Researcher: The target is an Hpt domain-containing protein from Vibrio, possibly just one domain of it, and the binding site lies mostly on its helices. The binder is a 64-residue minibinder.

Target sequence: MIDIAQLEEMFEGDKELIQALFMAYLDDNSQAESKVQENVTNKNFEQLFFISHTLYGTLFNLCEFDITPNLKQLEEAARDGELSSTEDLTKVLTELPKIEQQMQAYIS

Starting binder: DEEVTEEEVEEFERELEELAAEEEPSSAAYQRYASFLIWLFRLRGRPSLRRRFYRVLRRNFLAQ

Modeller: All the structures and binding effects here are computed estimates that still need experimental confirmation.

Researcher: Is p.Ser26Arg, in the loop before the binder's second helix, deleterious to binding?

Modeller: No, it is predicted to be about neutral. Serine only grazes the target's Glu75. Arginine makes a backbone hydrogen bond with the target's Lys72 but lies against its Arg79, where like charges may cancel any benefit. The starting design remains the baseline, the best design so far.

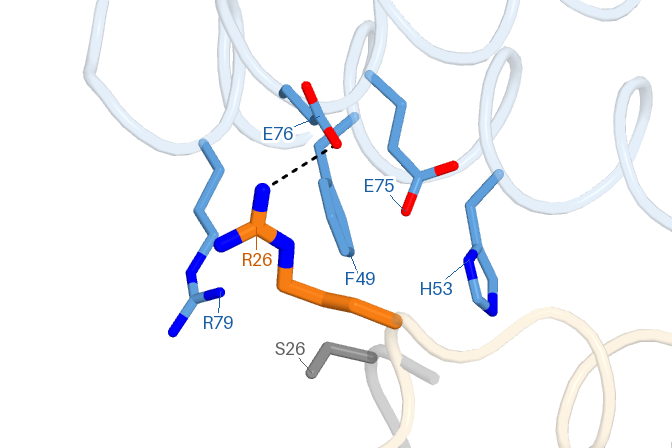
p.Ser26Arg near the target's His53, Glu75 and Arg79, with the old side chain gray, the new one orange and target residues blue. Only one of the repeated predictions is pictured each time, with dashes for its possible hydrogen bonds; the text goes by what most predictions agree on, which may be fewer bonds.

Researcher: Does p.Pro25Ser/p.Arg32Lys/p.Ser35Ala/p.Leu43Tyr, in that loop and the second helix, weaken or strengthen the grip?

Modeller: It is predicted to weaken it greatly, leaving no reliable bound structure. The binder's Arg32 originally rests against the target's Phe60 and hydrogen-bonds to its Asn61, while the other three barely reach the target. No single replacement can be blamed, and the baseline stands.

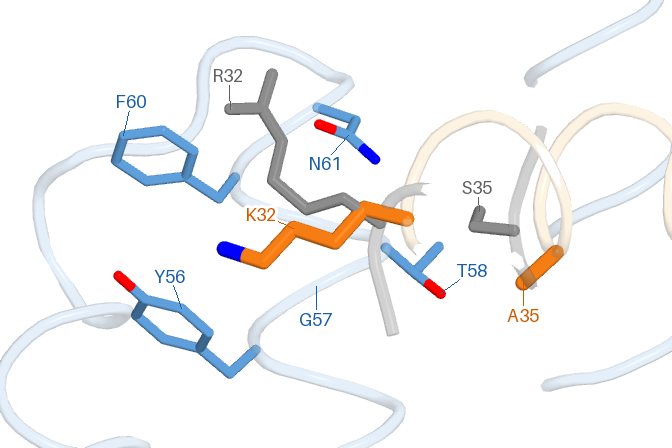
p.Arg32Lys and p.Ser35Ala beside the target's Thr58, Phe60 and Asn61.

Researcher: Characterise the effect of p.Arg42Leu, in the second helix.

Modeller: Unfavourable: predicted binding suffers. Arginine forms salt bridges with the target's Asp27 and Asp28. Leucine still touches the target's Ala24 and Asp28 but cannot pair with their acidic patch, which probably explains the loss. Some contacts elsewhere slip too, and arginine stays.

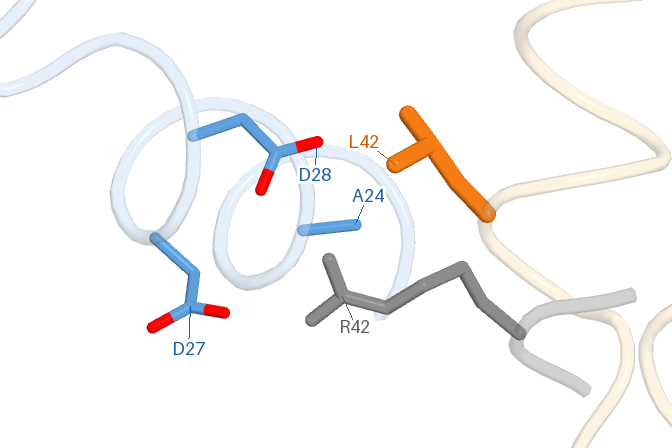
p.Arg42Leu with the target's Ala24, Asp27 and Asp28.

Researcher: How would p.Ala28Glu/p.Gln31His/p.Trp39Ser/p.Leu49Val, across the second and third helices, change the interaction?

Modeller: It would weaken it severely in the prediction, with no dependable placement of the binder. In the baseline, the binder's Ala28 meets the target's Tyr56, Gln31 its His53, and Leu49 its Glu16 and Leu17. The binder's Trp39 spans the target's Leu21, Thr58, Asn61 and Leu62. Serine cannot fill that space, making it a suspect, though the step does not isolate it. Nothing carries forward.

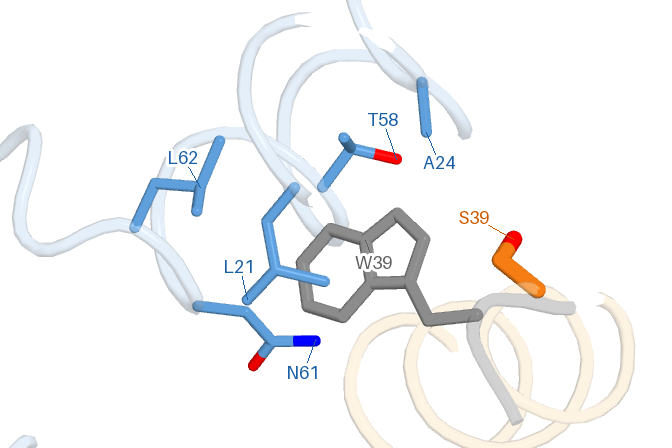
p.Trp39Ser, laid onto the baseline's pose, with the target's Leu21, Thr58, Asn61 and Leu62.

Researcher: Does p.Arg32Glu/p.Ile38Thr/p.Arg46Ile/p.Arg59Pro, spanning those helices and their connecting loop, retain less affinity than the baseline?

Modeller: Yes, far less is predicted, and the binder's position becomes uncertain. The binder's Ile38 is peripheral, but its Arg32 normally bonds to the target's Asn61, Arg46 to Glu16, and Arg59 to Glu12. Removing those positive charges could hurt against an acidic surface, and proline could disrupt the third helix. The causes cannot be separated, and the baseline holds.

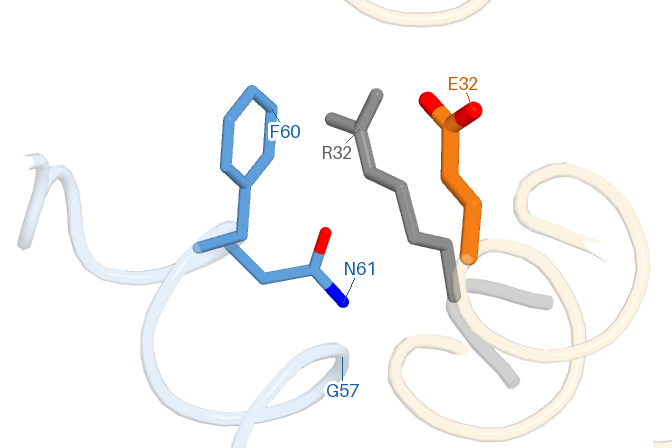
p.Arg32Glu, laid onto the baseline's pose, near the target's Gly57, Phe60 and Asn61.

Researcher: True or false: p.Arg52Ile, in the third helix, would cost the binder some binding.

Modeller: True, the predicted loss is large, with no credible complex. Arginine bridges the target's Asp14 and Glu16, which the nonpolar isoleucine cannot do. As this is a lone replacement, that charge pairing looks like an anchor. Arginine stays.

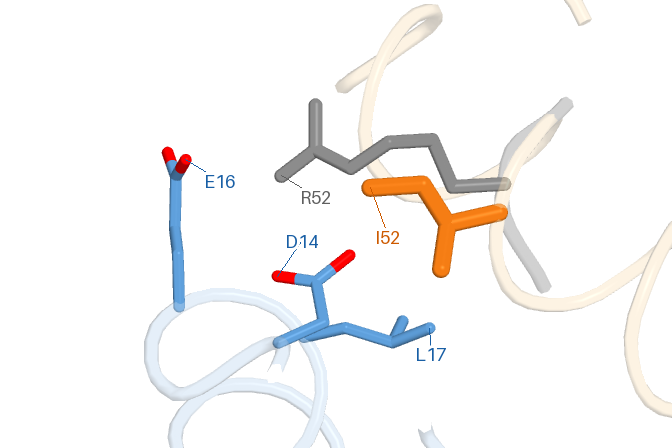
p.Arg52Ile, laid onto the baseline's pose, with the target's Asp14, Glu16 and Leu17.

Researcher: Is p.Ser26Gly, in the loop before the second helix, deleterious?

Modeller: No, it is predicted to be advantageous. Serine's faint contact with the target's Glu75 gives way to a backbone hydrogen bond with its Lys72. Arginine makes that bond too, so glycine's advantage may be flexibility without a repelling charge. Farther off, the binder's Asn60 gains a hydrogen bond to the target's Glu12, and its Phe61 reaches the target's Phe11. This becomes the baseline.

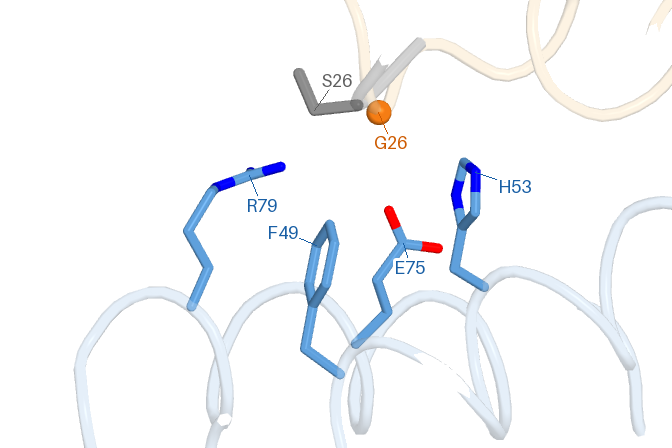
p.Ser26Gly near the target's Phe49, His53, Glu75 and Arg79.

Researcher: Does p.Gln31Ala, in the second helix, weaken or strengthen the grip?

Modeller: It strengthens it in the model. Glutamine touches and hydrogen-bonds to the target's His53. Alanine keeps only the touch, while the binder's Ser35 gains a hydrogen bond to the target's Thr58. A small, helix-favouring residue may let the helix settle better. Alanine joins Gly26 in the binder's baseline.

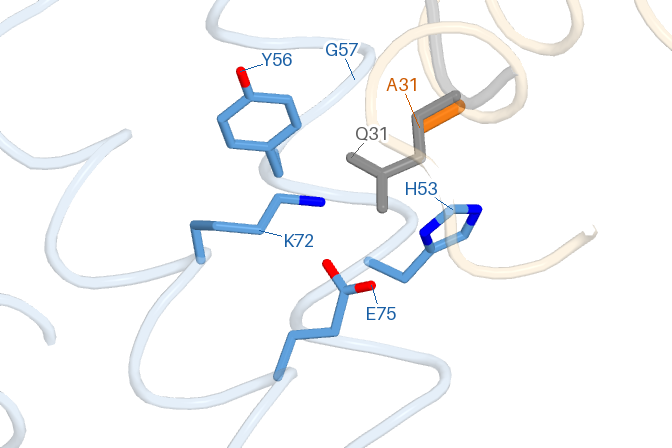
p.Gln31Ala with the target's His53, Tyr56 and Gly57.

Researcher: Characterise p.Ser27Asp/p.Ala31Gly/p.Leu43Ile/p.Phe53Leu, spread from that loop to the third helix.

Modeller: Unfavourable: computed binding declines. The binder's positions 27 and 43 contribute little contact before or after. Its Gly31 hardly reaches the target's His53, and its Leu53 keeps the target's Leu17 and Leu21 but loses Phe11. Glycine may also loosen the helix, but the blame cannot be assigned. The baseline is unchanged.

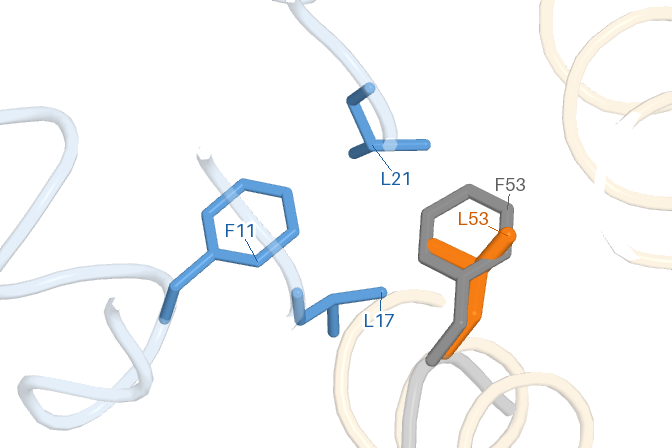
p.Phe53Leu with the target's Phe11, Leu17 and Leu21.

Researcher: How would p.Gly26Pro/p.Ala31Gly/p.Arg46Lys/p.Val56Met, touching both those helices and the loop before each, change the interaction?

Modeller: It is expected to weaken it greatly. Proline, lacking a backbone NH, loses the hydrogen bond that the binder's Gly26 makes in this baseline with the target's Arg79. Glycine at 31 again thins the contact with the target's His53, and lysine drops the salt bridge to its Glu16. Methionine touches the target's Met10 and Phe11, where valine touches Phe11 and Glu12. Several losses coincide, and none of these replacements is kept.

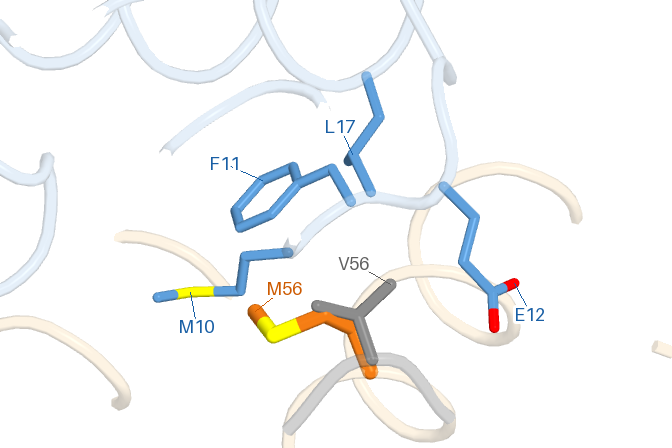
p.Val56Met with the target's Met10, Phe11 and Glu12.

Researcher: Does p.Arg32Glu alone, in the second helix, retain less affinity than the baseline?

Modeller: Yes, it is predicted to retain less. Glutamate keeps the contacts with the target's Phe60 and Asn61, including the backbone hydrogen bond, but loses arginine's additional bond to Asn61. Hydrogen bonds from the binder's Ser35 to the target's Thr58 and from its Asn60 to the target's Glu12 also vanish, suggesting a shifted fit. The baseline keeps arginine.

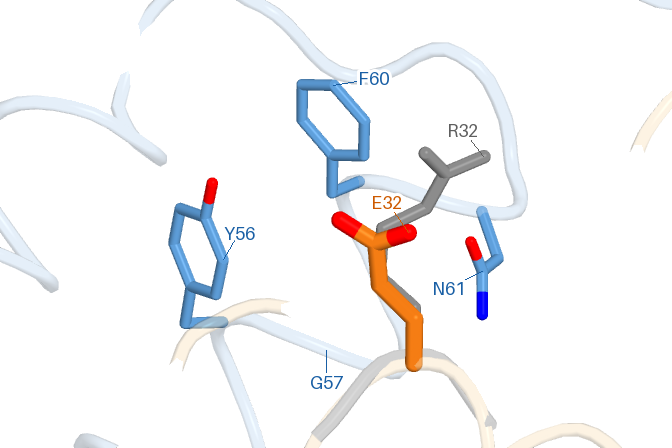
p.Arg32Glu with the target's Tyr56, Phe60 and Asn61.

Researcher: True or false: p.Arg46Leu, in the loop between the second and third helices, would cost some binding.

Modeller: False; predicted binding is about the same. The salt bridge to the target's Glu16 goes, and leucine finds no lasting contact. That bridge seems dispensable, perhaps because the binder's Arg52 also pairs with the same glutamate. With no gain, the baseline stays.

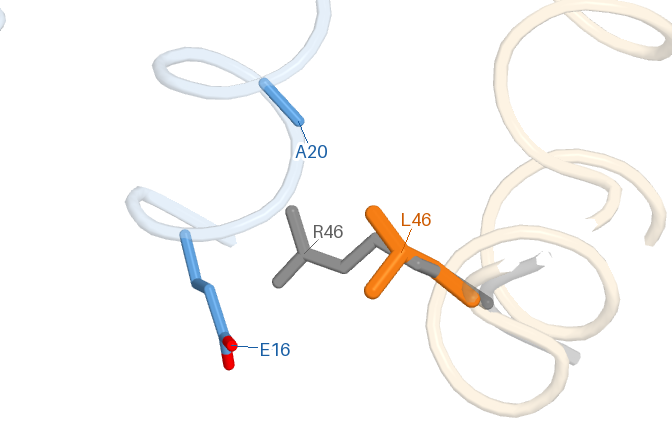
p.Arg46Leu near the target's Glu16 and Ala20.

Researcher: Is p.Phe53Arg, in the third helix, deleterious?

Modeller: Yes, severely so in the prediction, which yields no trustworthy binding mode. Phenylalanine nestles among the target's Phe11, Leu17 and Leu21, and burying a charge in that oily patch is probably costly. The replacement is dropped.

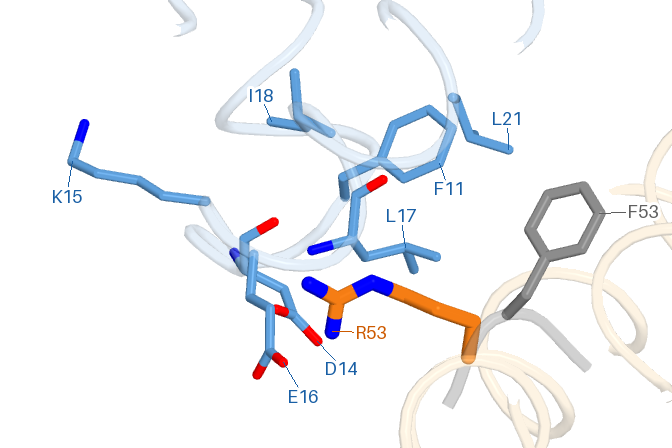
p.Phe53Arg, laid onto the baseline's pose, with the target's Phe11, Leu17 and Leu21.

Researcher: Does p.Phe12Leu/p.Ala28Asp/p.Arg32Glu/p.Phe53Leu, involving all three helices, weaken or strengthen the grip?

Modeller: It is predicted to strengthen it, and all four enter the baseline. Where alanine merely touches the target's Tyr56, the binder's Asp28 adds a hydrogen bond to it and a salt bridge to the target's Lys72. The binder's Glu32 again lacks arginine's extra bond, and its position 12 stays off the interface. Its Leu53 holds only the target's Leu17, but its Trp39 now reaches the target's Phe11. Aspartate is a plausible source of the gain, though it is not tested alone. Glutamate, unfavourable by itself, is at least tolerated in this company.

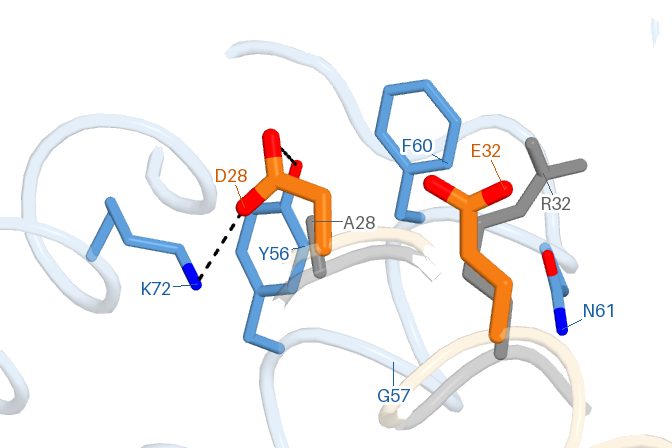
p.Arg32Glu and p.Ala28Asp with the target's Tyr56, Phe60, Asn61 and Lys72.

Researcher: Characterise p.Glu32Arg/p.Leu53Phe/p.Asn60Met/p.Phe61Pro, in the second and third helices.

Modeller: Unfavourable: modelled binding suffers. The two reversions restore the extra bond to the target's Asn61 and the contacts with its Phe11 and Leu21. However, methionine loses asparagine's hydrogen bonds to the target's Met10 backbone and Glu12, and proline gives up phenylalanine's contacts with the target's Met10, Phe11 and Asn61. Those losses at the helix end may outweigh the recoveries. The baseline stands.

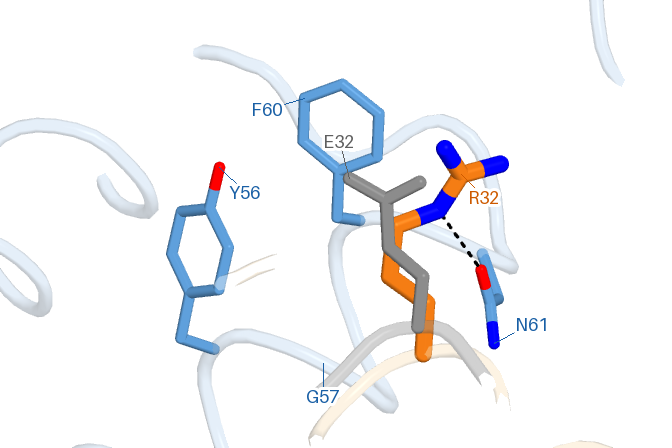
p.Glu32Arg with the target's Tyr56, Phe60 and Asn61.

Researcher: How would p.Glu2Pro, near the binder's N-terminus, change the interaction?

Modeller: It likely wouldn't change it, according to the prediction. Neither residue makes a steady contact with the target, and glutamate stays.

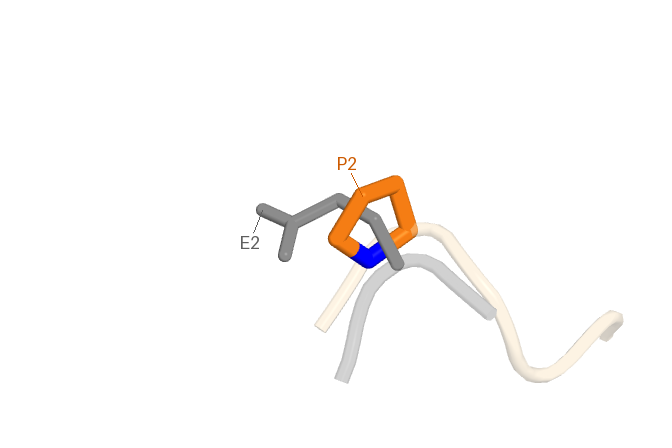
p.Glu2Pro, with no target residue close enough to be drawn.

Researcher: Which design is best overall?

Modeller: The one carrying p.Phe12Leu/p.Ser26Gly/p.Ala28Asp/p.Gln31Ala/p.Arg32Glu/p.Phe53Leu. It is predicted to bind far better than the start, with a confidently modelled interface.

Final binder: DEEVTEEEVEELERELEELAAEEEPGSDAYAEYASFLIWLFRLRGRPSLRRRLYRVLRRNFLAQ

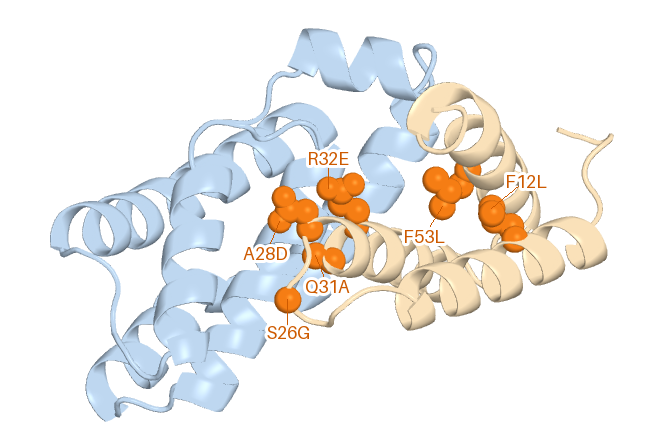
The whole final complex, with the target pale blue, the binder pale orange and side chains that differ from the start as orange spheres.

Researcher: What does this target want from a binder?

Modeller: The predictions favour a nonpolar centre with matched charges around it. The binder's Trp39, Leu49, Leu53, Val56 and Phe61 cover the target's Met10, Phe11, Leu17, Leu21 and Leu62, though most are not tested singly. Binder position 53 accommodates phenylalanine or, in the right company, leucine. The binder's Arg42 and especially Arg52 are favoured opposite the target's Asp28 and its Asp14 and Glu16, respectively, whereas Arg46 appears optional.

Near the target's His53 and Lys72, the predictions favour glycine at binder position 26 and alanine at 31. With less certainty, they favour aspartate at 28, facing the target's Tyr56 and Lys72, and a hydrogen-bonding asparagine at 60. They argue against a charge at binder position 53, nonpolar residues at 42 or 52, and glutamate at 32 on its own. Shrinking the binder's Trp39, glycine at 31 and proline in the third helix also look risky, although each appears only alongside other replacements.